# A nanobody against a fluoroquinolone export ATP-binding protein

The target was a fluoroquinolone export ATP-binding protein from Eubacteriales.

Target sequence: MDSGLKNLKYLASIKQGIGADRIWECMELVGLDPNSRKPVGKYSLGMRQRLGIAQAIMENPEILILDEPMNGLDNHGVEDIRSLLLGLKKEGKTIIIASHSAEDIDILCDAVYEMDAGMIRLVR

Starting nanobody, numbered sequentially like the target: QVQLVESGGGLVQAGGSLRLSCTASGYPFNFPLYAWYRQAPGKERELVAAILKGGVALYADSVKGRFTISRDNTKNTVSLQMDSLKPEDTAVYYCNADGFSRTRRKVLDFWGQGTQVTVSS

The two are predicted to dock like this:
């Protein structure tokens, strides 16, 4: 019955070097309420997706790998996460996404690879 | 058309403060993302800070704790409060705004002309 903040604090304790201020900041960046007491088990798909993105960014990685980051988000959520990823790109992060959304790919990506039958080729 | 106009630059002693402001016009909505960049002579332009529509900000490590980005969506204004200024902060500061175009499937990227900030020791 742990909140999103408690879940991230637990994961942060395993990885060391991640303070409570950073965890709070990451929840806000993805549009989750750090003060919410709602247990993660009650999260919608979109809320779980946002929590996963917060977890991915809380270590401040130079390379960020996200699998279908917009899945489960409504239109406002998609805009929020596009803005966040664009902001992280402006910071110089390398961001790799797997996506089926042509719109997200066109907006966010500098290079696009296609995987078909286990083969990868540069498309853009 | 879209214009971003910066103000508030100038000469200041080390340890001092300046507040930069940027007013956007010609865009019918609030921008999803504002940013401040800076470029010192002989260096590449670098991100200083960015702010999402909801007011959550990202900062370069070199300015974290000293600079505060803010936005006023009713005035279409983004500001950068710069405290504890160092000579290393000397640069031309550029306002940047990004919108999303569904019809063109791209980021619409707009830049101001820049304002000089000079920090003397």
């Amino acid at each position: 019955m742990d909140s999103g903040l408690k879940n991230l604090k637990y994961l942060a304790s395993i990885k060391q070097g991640i303070g409570a201020d950073r965890i709070w900041e990451c929840m806000e960046l993805v549009g989750l309420d750090p003060n919410s007491r709602k247990p993660v088990g009650k999260y919608s798909l979109g809320m779980r997706q946002r929590l996963g993105i917060a977890q991915a960014i809380m270590e401040n990685p130079e390379i960020l790998i996200l699998d279908e980051p917009m899945n489960g988000l409504d239109n406002h959520g998609v805009e929020d996460i596009r803005s966040l990823l664009l902001g992280l790109k402006k910071e110089g992060k390398t961001i790799i996404i797997a996506s089926h959304s042509a719109e997200d790919i066109d907006i966010l990506c500098d290079a696009v690879y296609e995987m078909d039958a286990g083969m990868i080729r540069l498309v853009r | 058309q879209v214009q971003l106009v910066e103000s508030g630059g100038g000469l200041v002693q080390a340890g001092g403060s300046l507040r930069l402001s940027c007013t956007a016009s010609g865009y019918p909505f609030n921008f999803p993302l504002y940013a401040w960049y800076r470029q010192a002579p002989g260096k590449e332009r670098e991100l200083v800070a960015a702010i999402l529509k909801g007011g959550v900000a990202l900062y370069a490590d070199s300015v974290k704790g000293r600079f505060t980005i803010s936005r006023d969506n009713t005035k279409n204004t983004v500001s950068l409060q710069m405290d504890s200024l160092k000579p290393e902060d000397t640069a031309v500061y550029y306002c940047n705004a990004d919108g999303f175009s569904r019809t063109r499937r791209k980021v619409l990227d707009f830049w101001g002309q820049g304002t000089q900030v000079t920090v003397s020791s």

Every structure and binding outcome here was predicted rather than measured.

## The loops around target K90 and D106

The first variant changed binder L to V at position 33, F to V at position 100 and R to K at position 102. On the target, L33 had touched L86 and K90, F100 had lain against E79, R82, S83, L86 and I107, and R102 had paired with E103. This binder was expected to bind about as avidly as the parent sequence, which was kept.

V33 added target S83 and K102 preserved the salt bridge, while V100 reached only I107. Gains in CDR1 may have offset losses in CDR3.

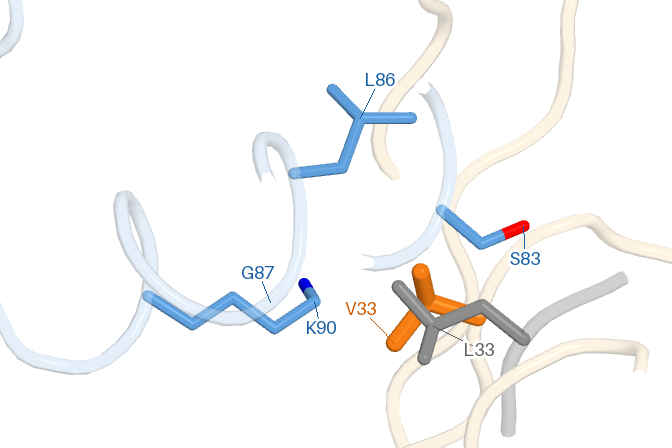
Binder L to V at position 33, with the old side chain gray, the new one orange, and target S83, L86, G87 and K90 blue. Throughout, dashed lines are the polar contacts of just the one model drawn; only those that persist from model to model count as bonds in the text.

Next came binder R to W at position 105 and D to G at position 109. R105 had touched target E103 and formed a salt bridge with D106, while D109 had only grazed target K90. Predicted binding fell sharply, and both edits were dropped. No reliable pose emerged, but tryptophan cannot supply a positive charge to that acidic patch, and glycine may have loosened the loop.

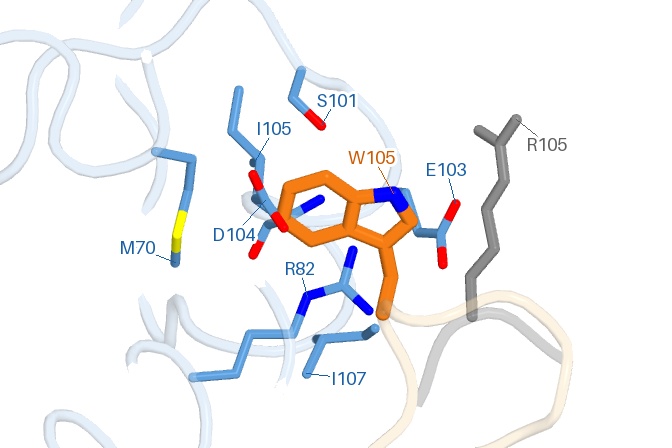
Binder R to W at position 105, overlaid on the parent pose near target R82, E103, D104 and I107.

Another variant combined binder K to R at position 53, F to L at position 100 and K to R at position 106. K53 had paired with target E79, F100 had spanned target residues including S83 and I107, and K106 had brushed target I107. It probably bound far worse and was set aside. Its placement was too uncertain to explain why. Since both charges were preserved, losing the aromatic ring is a candidate, although the first variant had tolerated valine there.

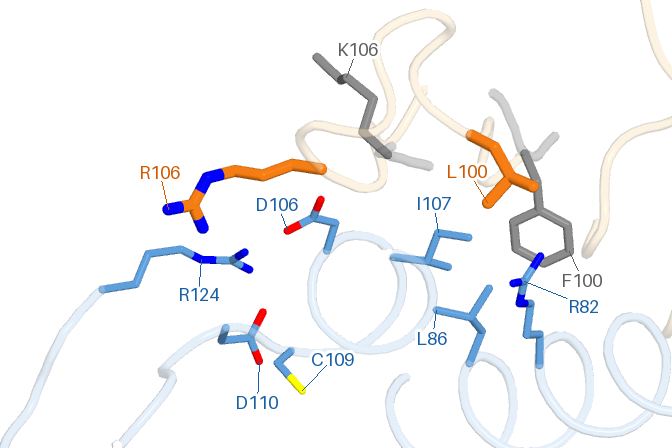
Binder F to L at position 100 and K to R at position 106, with target R82, L86, D106 and I107.

The binder then received L to F at position 33, D to K at position 98 and R to G at position 105. L33 and D98 had both met target L86 and K90, with D98 neutralizing the lysine, and R105 had paired with target D106. With these edits, binding was likely to be much poorer, so the parent sequence stayed. No dependable structure resulted. Plausibly, K98 repelled target K90 while G105 gave up a second salt bridge.

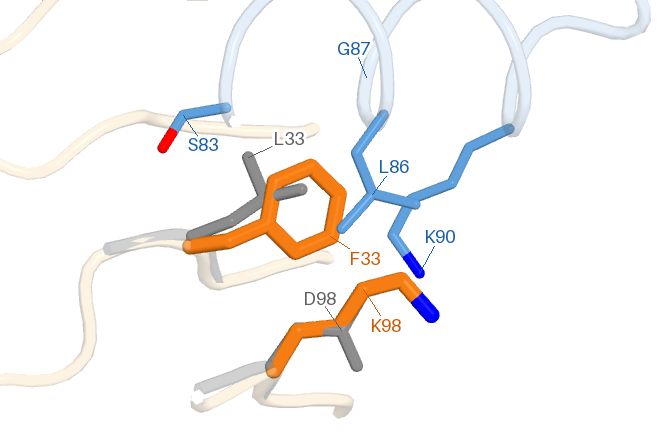
Binder L to F at position 33 and D to K at position 98, overlaid on the parent pose beside target S83, L86, G87 and K90.

## The surface at target S83, L86 and I107

Binder L to R at position 52 was tried with F to I at position 100 and V to M at position 107. L52 had rested on target S83, F100 on the patch including S83 and I107, and binder V107 on target L86. The complex was likely looser than with the parent sequence, and the edits were discarded.

R52 formed a salt bridge with target D80 and hydrogen bonds to the backbone of L29 and D80. M107 still met target L86, but I100 touched only target I107. The new polar contacts may not have repaid the lost packing and the cost of taking arginine out of water.

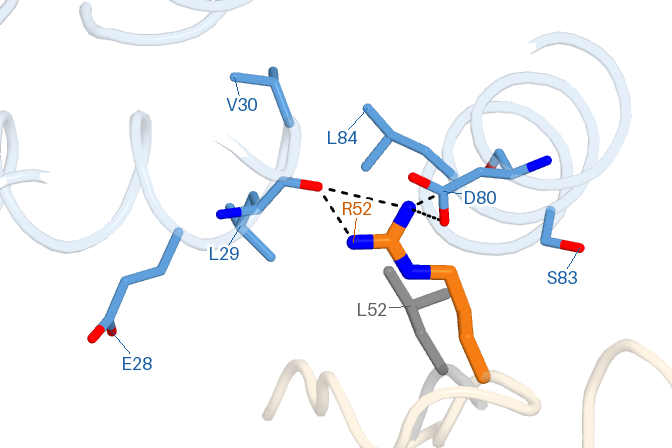
Binder L to R at position 52, with target L29, D80, S83 and L84.

The next binder edits were N to E at position 96, F to Q at position 100 and R to I at position 105. N96 had hydrogen-bonded to target K90, F100 had covered target L86 and its neighbours, and R105 had paired with target D106. Modelling suggested that the edits severely hindered recognition, and none was kept. The binder could not be placed reliably. Putting a polar group on a partly hydrophobic patch and a hydrocarbon beside acids may have mismatched both sites.

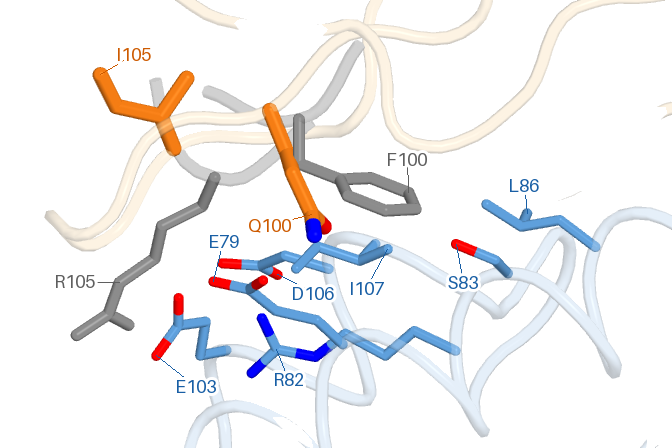
Binder F to Q at position 100 and R to I at position 105, with target R82, L86, E103, D106 and I107.

Binder L to V at position 33 returned alongside V to T at position 107. Both old residues had touched target L86, and L33 had also met K90. This binder was expected to bind more avidly, and it became the parent sequence.

V33 nestled against target S83, L86, G87 and K90, while binder T107 hydrogen-bonded to the backbone of target I107. The backbone of binder P32 also gained a hydrogen bond to target S83. The shorter valine may have let CDR1 settle closer, and threonine added a hydroxyl with little change in size. Neither edit was tested alone.

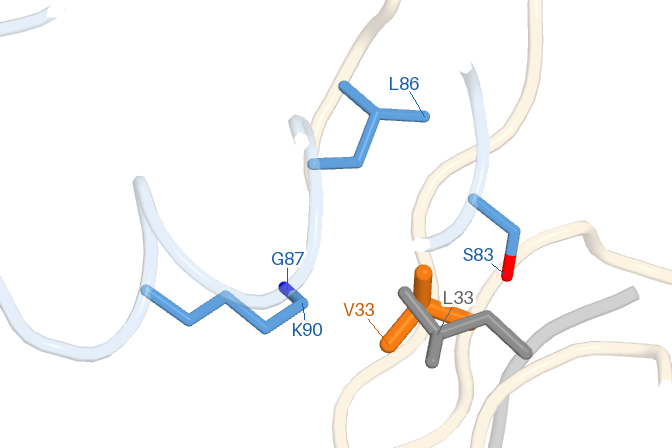
Binder L to V at position 33, with target S83, L86, G87 and K90.

## CDR2 and CDR3 on either side of target K90

On that background came binder A to L at position 57, D to G at position 98 and F to M at position 100. A57 had skimmed target E25 and L29, D98 had paired with target K90, and F100 now lay on target D106 and I107. Computed binding dropped steeply, leaving the parent sequence in place. There was no trustworthy pose, but removing an acid from beside target K90 is a plausible cause.

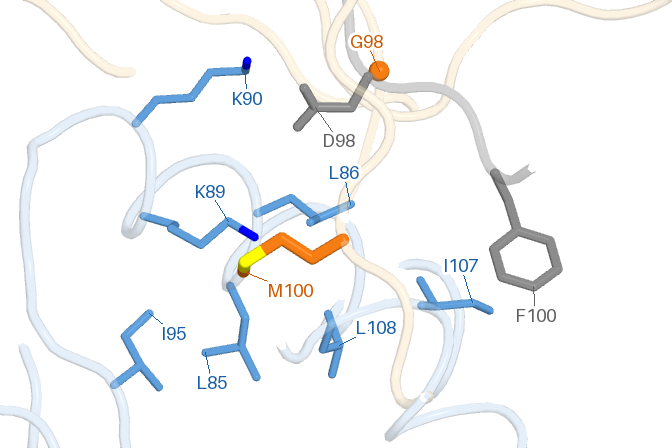
Binder F to M at position 100 and D to G at position 98, overlaid on the parent pose near target L86, K90 and I107.

Within CDR3, a variant changed R to V at position 105, T to Q at position 107 and D to G at position 109. R105 and D109 had formed salt bridges with target D106 and K90 respectively, and T107 had bonded to the backbone of target I107. The variant probably bound much worse and was rejected. Its contacts could not be established, though neither valine nor glycine could have replaced the lost charges.

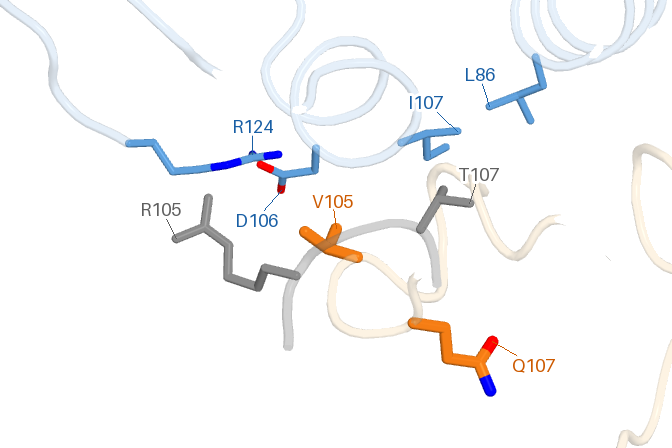
Binder T to Q at position 107 and R to V at position 105, overlaid on the parent pose near target L86, D106 and I107.

Binder L to F at position 52 was combined with D to W at position 98 and T to G at position 107. L52 had touched target S83 and L84, D98 had paired with target K90, and T107 had bonded to the target backbone. Binding was likely to be far poorer with these edits, and they were dropped. The pose was uncertain. Two larger rings may have crowded the interface just as a salt bridge and a hydroxyl were removed.

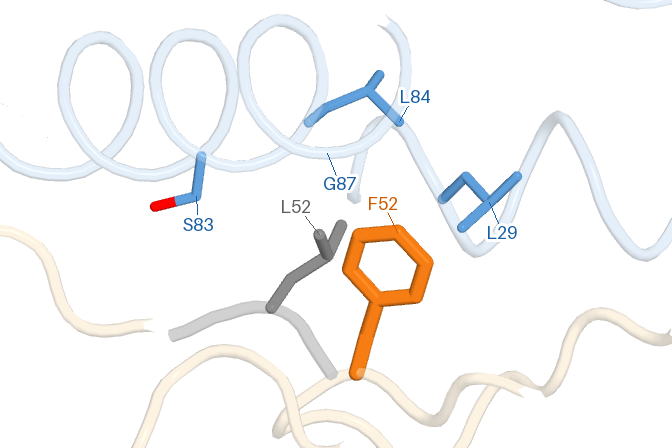
Binder L to F at position 52, with target L29, S83, L84 and G87.

The same binder residues, facing target S83, L84, K90 and I107, were then edited differently: L to M at position 52, D to V at position 98 and T to Y at position 107. The complex was likely much looser, so the parent sequence remained.

M52 kept leucine's partners, V98 met target L86, and Y107 lay against target L86, I107 and L108, with a hydrogen bond between backbones. However, position 98 lost its salt bridge, and binder F100 and R105 no longer packed against target D106. Extra hydrophobic contact apparently could not compensate.

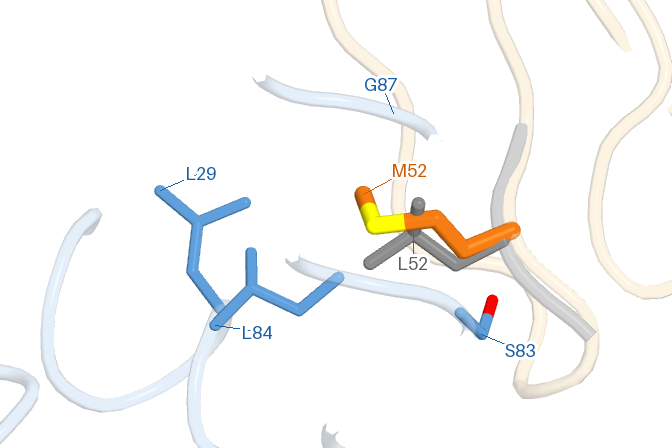
Binder L to M at position 52, with target L29, S83, L84 and G87.

Another binder carried L to I at position 58, F to I at position 100 and T to F at position 107. L58 had touched target L29 and G87, F100 had covered target D106 and I107, and T107 had bonded to the target backbone. The model suggested greatly hindered recognition, and the edits were not retained.

I58 added target E91, I100 kept only target I107, and F107 touched target L86 without the hydrogen bond. Binder D109 also lost its salt bridge to target K90. These polar losses may have outweighed the new packing.

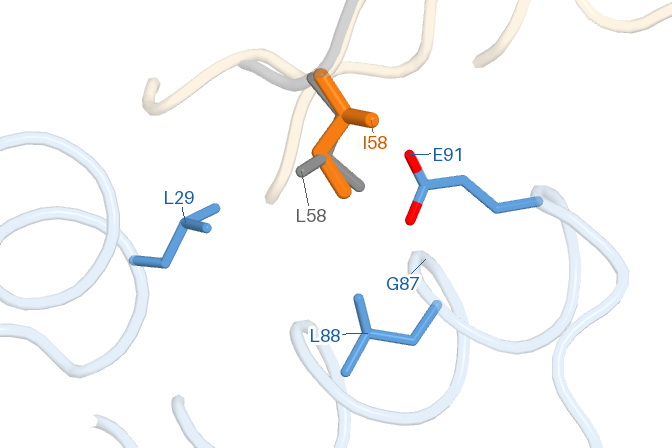
Binder L to I at position 58, with target L29, G87, L88 and E91.

## CDR1 and CDR2 along the target helices

The next variant changed binder K to R at position 53, G to I at position 54 and D to E at position 109. K53 had paired with target E79 and bonded through its backbone to S83, G54 had lacked a stable partner, and D109 had paired with target K90. Predicted binding went up, and this variant became the parent sequence.

R53 formed salt bridges with both target E79 and D80, I54 leaned on target D80, and E109 maintained the bridge to target K90. Arginine's broad charged group may suit the adjacent acids. It had also appeared in an earlier variant predicted to bind far worse, so the credit belongs to the combination.

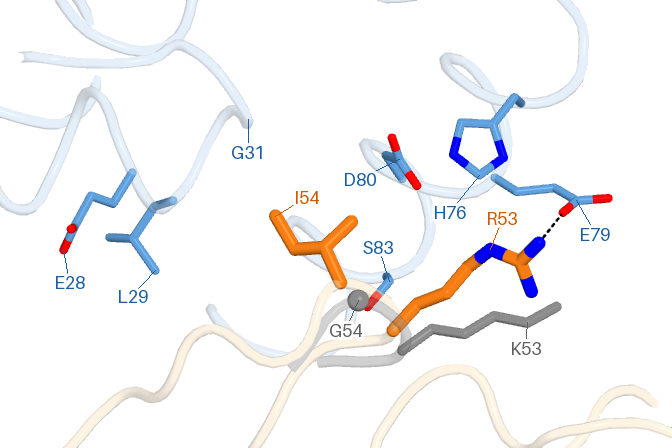
Binder K to R at position 53 and G to I at position 54, with target H76, E79, D80 and S83.

Binder P to V at position 32, V to E at position 33 and L to F at position 58 followed. P32 and V33 had sat against target S83 and L86, with V33 also reaching G87 and K90. L58 had fitted among target L29, G87, L88 and E91. The variant probably bound far worse and was discarded. No convincing pose was found, but burying glutamate against the helix, losing proline's rigidity or crowding position 58 could each have contributed.

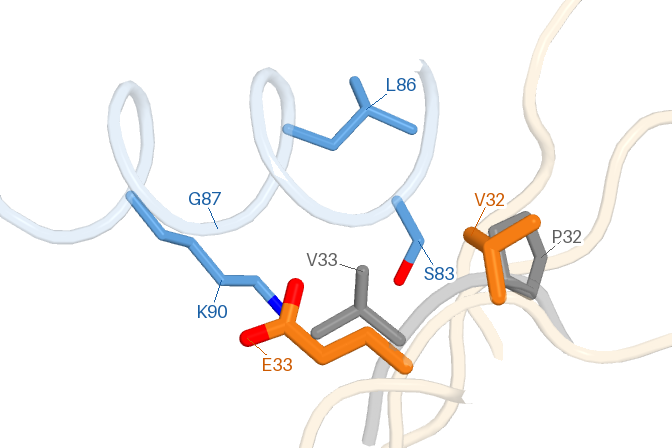
Binder V to E at position 33 and P to V at position 32, with target S83, L86, G87 and K90.

Binder L to V at position 52 was paired with N to Y at position 96. L52 had touched target L84, and N96 had hydrogen-bonded to target K90. With both edits, binding was likely to be much poorer, and neither was kept. The geometry was unresolved. Valine may have been too short to reach target L84, or tyrosine too bulky beside target K90.

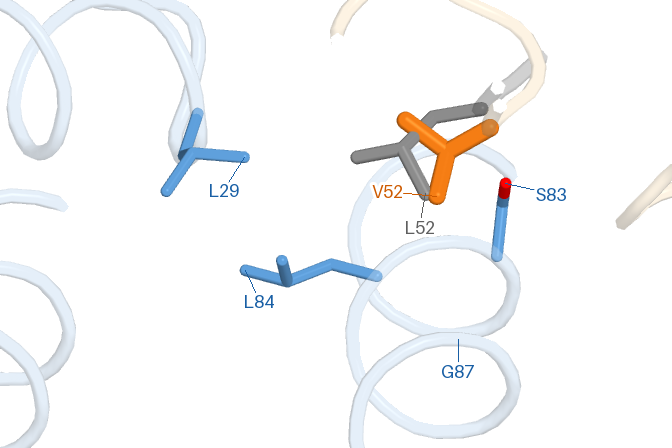
Binder L to V at position 52, with target L29, S83, L84 and G87.

In CDR2, A to Q at position 57 accompanied L to I at position 58. A57 had scarcely reached target E25 and L29, whereas L58 had contacted target L29, G87, L88 and E91. The complex was likely far looser than with the parent sequence, which was retained.

Q57 found no lasting partner, and I58 kept only target G87 and E91. Binder P32 lost its contacts with target S83 and L86, although F100 gained target R82 and L86. Isoleucine branches closer to the backbone than leucine and may have shifted the binder, but glutamine could also be responsible.

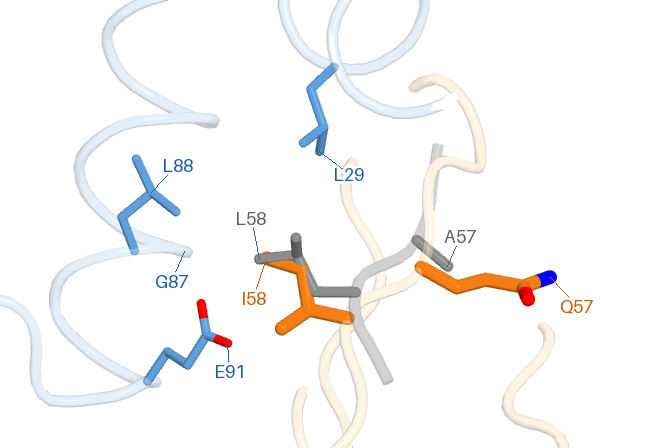
Binder L to I at position 58 and A to Q at position 57, with target L29, G87, L88 and E91.

## The whole interface

The best design carried V33, R53, I54, T107 and E109. It was predicted to bind far better than the starting nanobody, with a confidently modelled interface.

Final sequence: QVQLVESGGGLVQAGGSLRLSCTASGYPFNFPVYAWYRQAPGKERELVAAILRIGVALYADSVKGRFTISRDNTKNTVSLQMDSLKPEDTAVYYCNADGFSRTRRKTLEFWGQGTQVTVSS

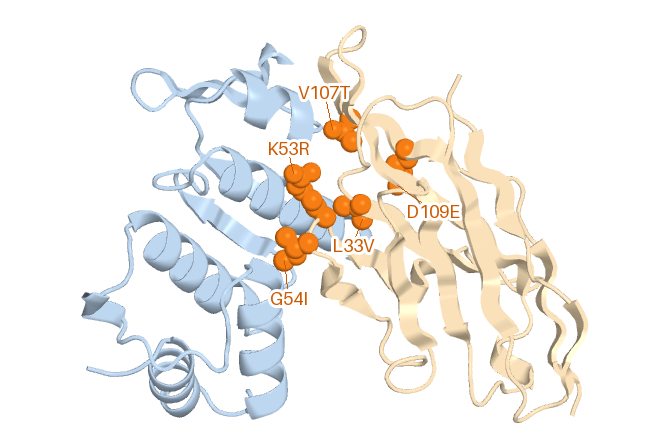
The final complex, with the target pale blue, the binder pale orange and the side chains that differ from the start as orange spheres.

Because edits always came in groups, preferences at single positions are inferences. The predictions favored surrounding target K90 with binder N96 and acids at positions 98 and 109. They also favored positive charges facing the target's acids, with binder R53 at E79 and D80, and binder R105 at D106.

Along the target helix from D80 to E91, they favored closely fitted nonpolar side chains: binder P32, V33, L52, I54 and L58. Beside target I107, they favored the ring of binder F100 and the small, hydrogen-bonding T107, although valine at position 100 was tolerated in one combination.

The changes to avoid are those seen only in variants predicted to bind worse: removing or reversing the charge at binder positions 98, 105 or 109, replacing N96, L52 or L58, putting a ring or an acid at position 33, and putting glycine or a large side chain at position 107.